Client: The target is Peptidase inhibitor family I36.

Target sequence: MFIPRTKIRGAATAAAMAATLIGLGAGTAGAADWPPLQEGGYLYAGSNGSGTVTAVDLDDLGTCHTPSRASLSIQIVSGSRSVVVYSGAGCTGASWASGSLAQSNLPWAALSYRVVPA

Starting minibinder: SQLEEEIRKIREELVKEMLRLSKNSEKGKAFFQKVVDKVTEYYKKNPYEISPELLEILKKDREELKKLLAQ

Computed backbone of the complex, before any changes:
């Protein structure tokens, strides 16, 4: 009956967390300067909601998307949908699920994603 | 389950009302950010999102929202 958020334990692997390459020196310049929260899912090329944005079609369930740019952070306001991001293209590799209401830097650079029910 | 249904309903209600309020007030924007941060922090510690603890968090947020709206 209880449905865990998809693969969140796996996505927090020590190897993925050891890659602090983005959030350390370069990412700290914009602390607390996230874009305003708005309905929808938004993947950002930079940390803390910075850089080029990929607007996620939250109604497109299950389809794997591999954008041209990796994503380093997410904002999602949905109530009913979650985004699962993957470290590899084509939804391969490590995975991490955002939940339906989140603002967070990703545990690693995400190359692909899909939308699932929250 | 009844727990899953209740969490879903409260979460959807909160999102709708917080989005509306944040368009109209700085207090609404601040409250919205606070809720998102709290829920984000919960999921970092609790990878299984369906729990009585999450329900209580969301119920408290709903009560705080009601107080904010009554001002």

All structures and binding outcomes here come from computed models of the pair, not from measurements.

What does the binder swap p.Leu19Arg do?

Consultant: This candidate is predicted to bind far worse. Leu19, in the binder's first helix, rests against target Gln38, Glu39 and Val77, and with arginine there is no reliable placement for the binder. Despite the nearby glutamate, the spot seems to suit a nonpolar side chain better than a long, charged one.

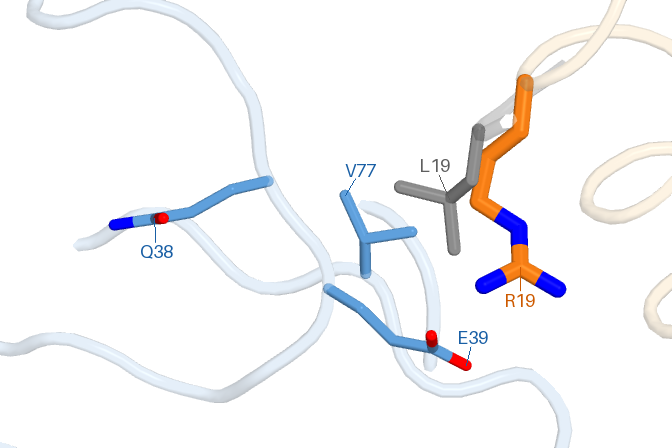
p.Leu19Arg with target Gln38, Glu39 and Val77, showing the old side chain in gray, the new in orange and target residues in blue. In every panel, a dashed line is a polar contact in that particular model; the description keeps to bonds found in a majority of the models.

Client: And p.Ser1Asn?

Consultant: Predicted binding is about the same. Neither residue keeps hold of the target from the binder's N-terminus. The binder's placement shifts without evident benefit, so the starting design remains the parent sequence.

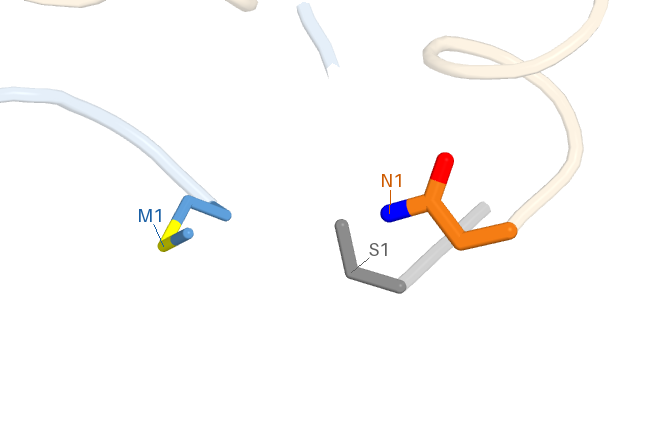
p.Ser1Asn with target Met1.

Client: What about p.Lys44Tyr?

Consultant: It is predicted to bind worse. In the binder's second helix, Lys44 only grazes target Ser104, and tyrosine just brushes target Trp96, Ser104 and Asn105. Binder Arg11 even gains a hydrogen bond to the backbone of target Ala118, so the contacts don't explain the decline.

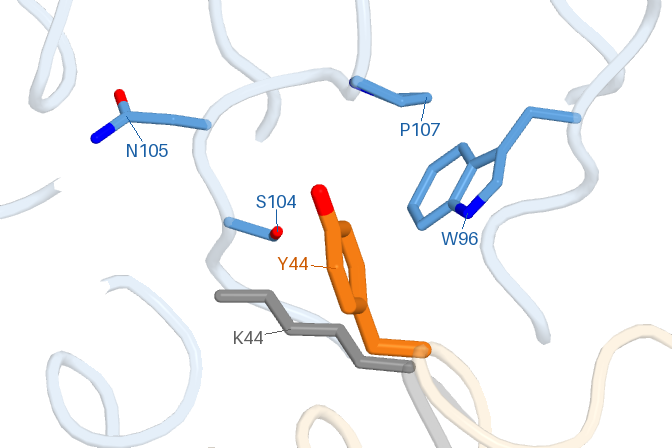
p.Lys44Tyr with target Trp96, Ser104, Asn105 and Pro107, the old binder overlaid on the new pose.

Client: How does p.Phe32Asn fare?

Consultant: This one is predicted to bind far worse. Phe32, in the binder's second helix, lies against target Leu37 and Val77, while the asparagine candidate yields no trustworthy complex. A small polar amide is probably a poor partner for those hydrophobic side chains.

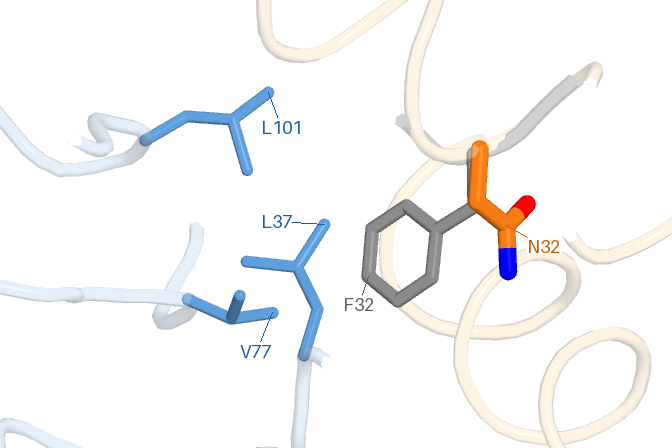
p.Phe32Asn overlaid on the earlier pose, with target Leu37, Val77 and Leu101.

Client: What happens with p.Val36Phe?

Consultant: The candidate is predicted to bind worse. Val36, also in the binder's second helix, nestles among target Leu37, Leu101, Ala102 and Gln103. Phenylalanine keeps these and reaches target Val77, but the binder moves, perhaps because the ring is too bulky for the original fit.

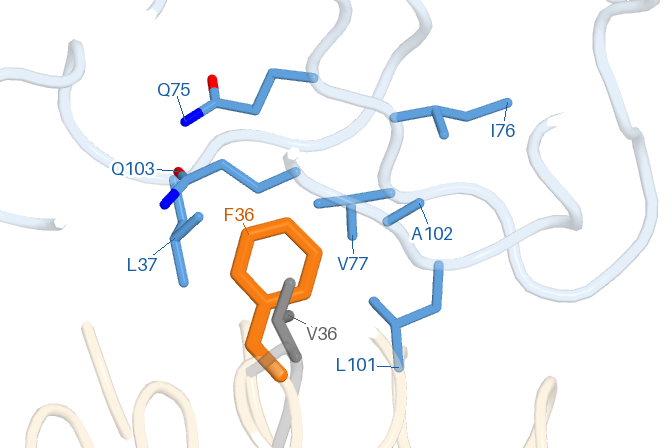
p.Val36Phe with target residues including Leu37, Val77, Leu101, Ala102 and Gln103.

Client: And p.Glu4Asp?

Consultant: Binding is predicted to be essentially unchanged. This first-helix position has no lasting target contact with either residue, and the swap shortens the side chain while keeping its charge. The parent sequence is still the starting one.

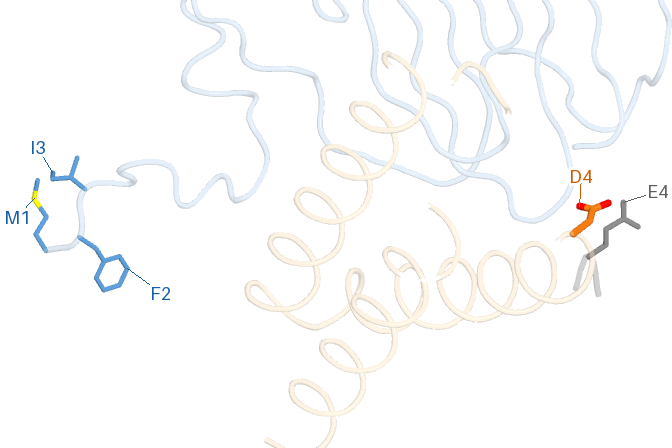
p.Glu4Asp with target Met1, Phe2 and Ile3.

Client: What does p.Phe32Ile do?

Consultant: It is predicted to bind far better, and this candidate becomes the parent sequence. Where phenylalanine meets target Leu37 and Val77, isoleucine meets just Val77. The binder resettles, adding contacts between its Arg11 and target Leu101, and between its Val15 and target Gly79. Taken with the asparagine result, this suggests that the position needs a hydrophobic residue, and that one smaller than phenylalanine lets the first helix sit better.

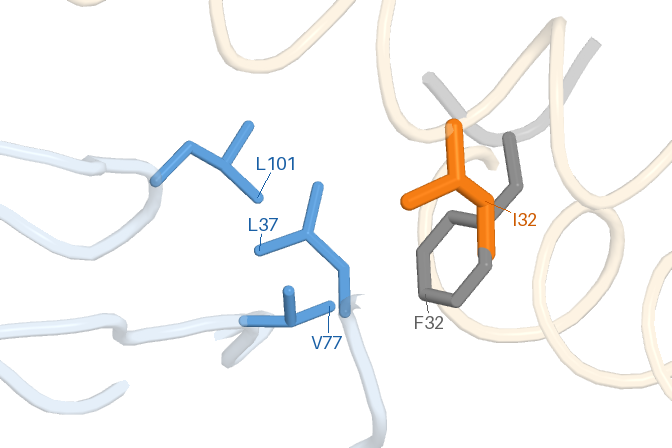
p.Phe32Ile with target Leu37, Val77 and Leu101.

Client: How about p.Val15Ala?

Consultant: That candidate is predicted to bind far worse. In the parent sequence, Val15 of the first helix fits against target Ser78, Gly79 and Leu101. With alanine, no dependable binding arrangement emerges. A lone methyl group probably cannot fill the space against this stretch of target.

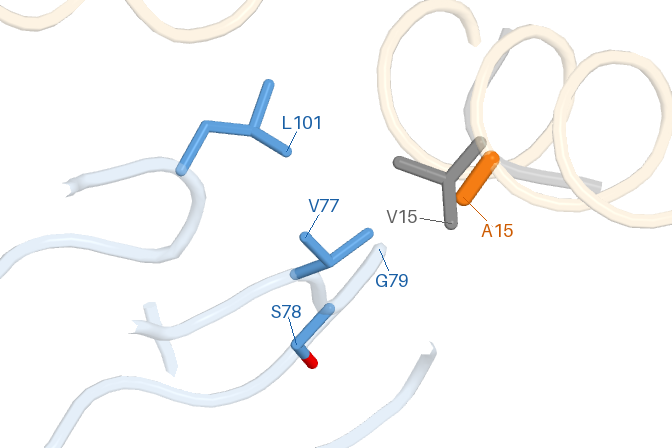
p.Val15Ala overlaid on the earlier pose, with target Val77, Ser78, Gly79 and Leu101.

Client: And p.Val39His?

Consultant: It is predicted to bind better, so His39 joins Ile32 in the parent sequence. Both valine and histidine lean on target Leu101 from the second helix, but the binder shifts and its Tyr43 now reaches target Gly99. The benefit may come from that repositioning, since the histidine shows no hydrogen bond to the target.

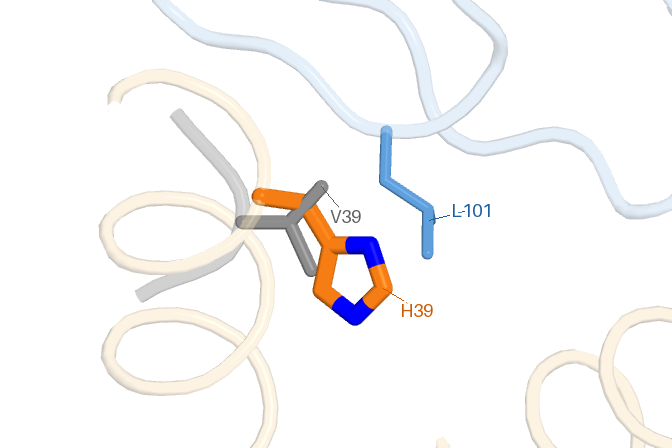
p.Val39His with target Leu101.

Client: What comes of p.Glu49Arg?

Consultant: Predicted binding stays level, and the swap is not kept. Glu49, in a binder loop, has no stable partner on the target. Arginine forms a hydrogen bond to the backbone of target Pro117, while binder Glu12 loses contact with target Ser80. These may cancel out, or a bond near the target's end may simply be worth little.

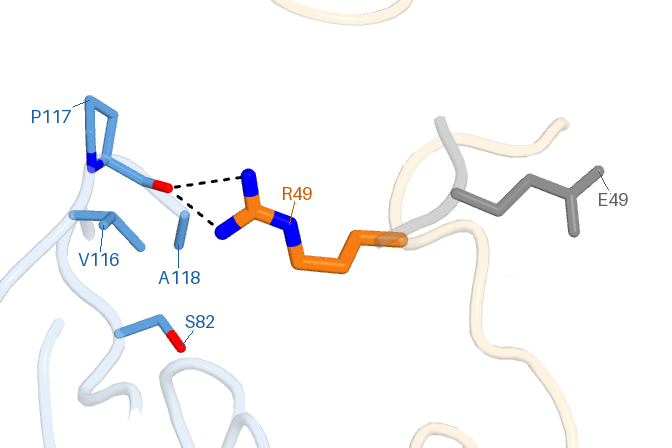
p.Glu49Arg with target Ser82, Val116, Pro117 and Ala118.

Client: What about p.Leu19Val?

Consultant: It is predicted to bind about as well as the parent sequence, which keeps leucine. Valine retains target Glu39 but gives up Gln38 and Val77, and binder Val15 loses target Leu101. A smaller nonpolar residue appears tolerable here, in contrast to arginine.

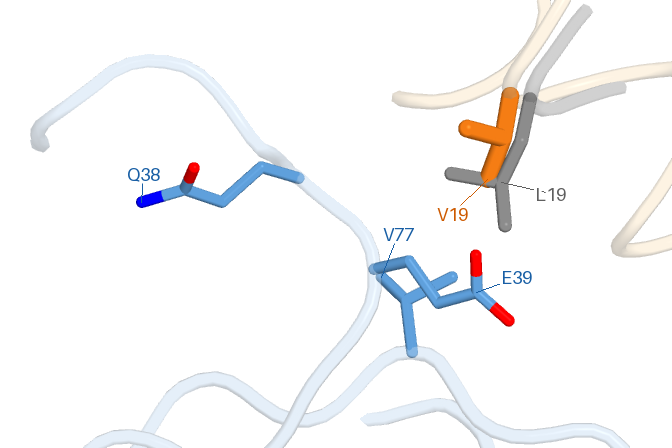
p.Leu19Val with target Gln38, Glu39 and Val77.

Client: And p.Glu53Leu?

Consultant: No real change in binding is predicted. Neither side chain engages the target consistently from the binder's third helix, so the added hydrophobic surface presumably has no partner there.

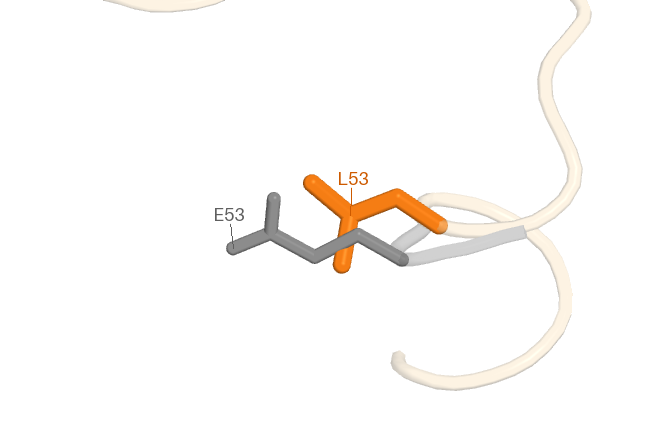
p.Glu53Leu, with no target residue near enough to draw.

Client: How does p.Lys67Ala do?

Consultant: Its predicted binding is also similar. This is another third-helix position with no persistent target contact before or after, which may be why removing the charge matters little.

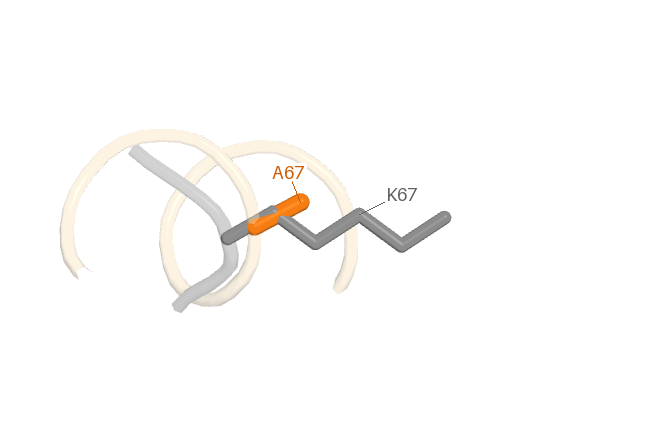
p.Lys67Ala, with no target residue within drawing range.

Client: What happens with p.Ile32Leu?

Consultant: The two are predicted to bind about equally, and isoleucine stays. In the current parent sequence, binder Ile32 rests on target Leu37. Leucine does likewise, although binder Arg11 loses contact with target Leu101. Aliphatic character and size seem to matter more than where the side chain branches.

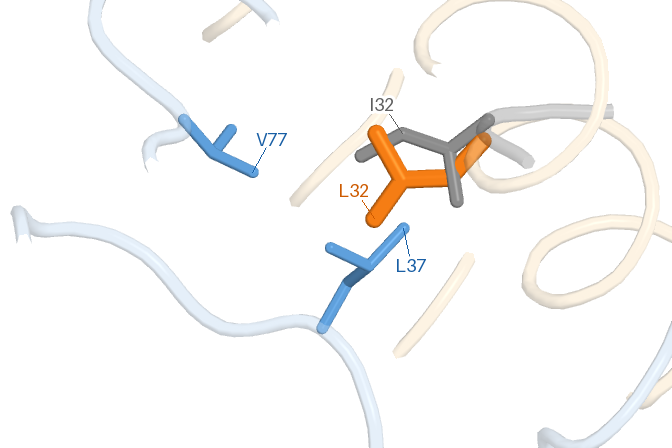
p.Ile32Leu with target Leu37 and Val77.

Client: And p.Gln33Leu?

Consultant: Predicted binding holds steady, so the parent sequence stands. Either residue touches target Leu37 from the second helix, and the swap costs binder Glu12 its contact with target Ser80. Making this position more hydrophobic brings no apparent reward.

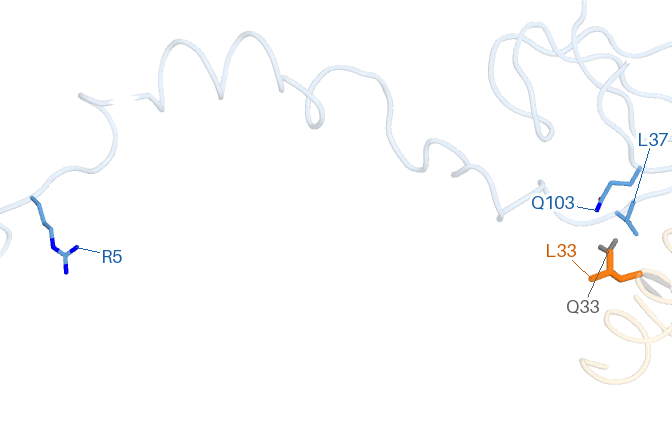
p.Gln33Leu with target Arg5, Leu37 and Gln103.

Client: What does p.Val36Ile do?

Consultant: This candidate is predicted to bind much like the parent sequence and is not carried forward. Isoleucine keeps valine's contacts with target Leu37, Leu101, Ala102 and Gln103. Elsewhere, binder Arg11 loses its hydrogen bond to target Ser100, and binder Val15 loses target Leu101. The site seems to accept an extra carbon more readily than an aromatic ring.

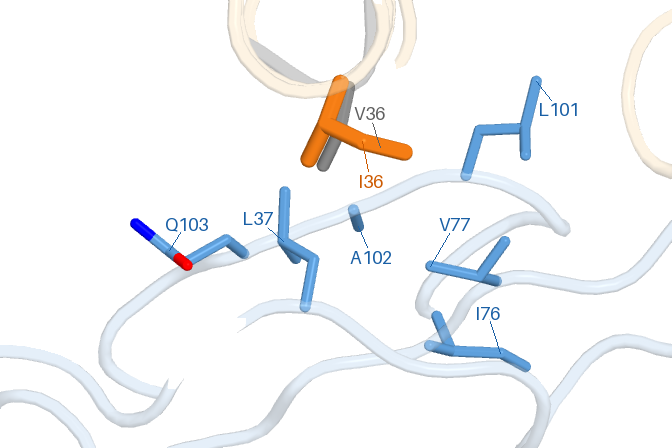
p.Val36Ile with target residues including Leu37, Leu101, Ala102 and Gln103.

Client: Which design comes out best overall?

Consultant: The one carrying p.Phe32Ile and p.Val39His. It is predicted to bind far better than the starting design, and its interface is modelled with confidence.

Its sequence: SQLEEEIRKIREELVKEMLRLSKNSEKGKAFIQKVVDKHTEYYKKNPYEISPELLEILKKDREELKKLLAQ

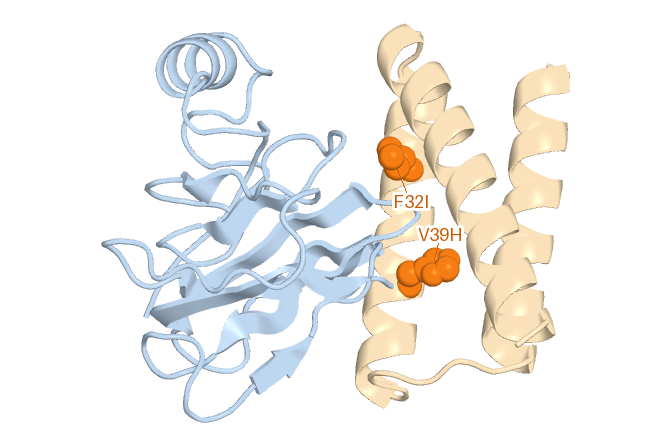
The whole final complex, with the target pale blue, the binder pale orange and the changed binder side chains, Ile32 and His39, as orange spheres.

Client: So what does this target want from a binder?

Consultant: The predictions favor two helices presenting moderately sized nonpolar side chains to the surface around target Leu37, Val77 and Leu101. On the binder, that means valine at 15, leucine or valine at 19, isoleucine or leucine at 32, and valine or isoleucine at 36. At binder position 39, beside target Leu101, histidine is favored over valine.

Other contacts surround this core. Binder Arg11 forms hydrogen bonds to target Ser100 and the backbones of target Gly79 and Ala118, and binder Thr40 bonds to the backbone of target Gln103. Binder Glu12 lies against target Gly79 and Ser80, while binder Tyr43 and Tyr48 cover target Gly99 and Ala97, respectively. No candidate changes these binder residues, so their value is inferred from the modelled structure alone.

In the binder, the predictions argue against arginine at 19, asparagine at 32, shrinking 15 to alanine, phenylalanine at 32 or 36, and tyrosine at 44. The swaps at 1, 4, 33, 49, 53 and 67 make little difference. Reaching more target residues is no guarantee of improvement: the predictions favor core side chains sized so that both helices can settle against the target together.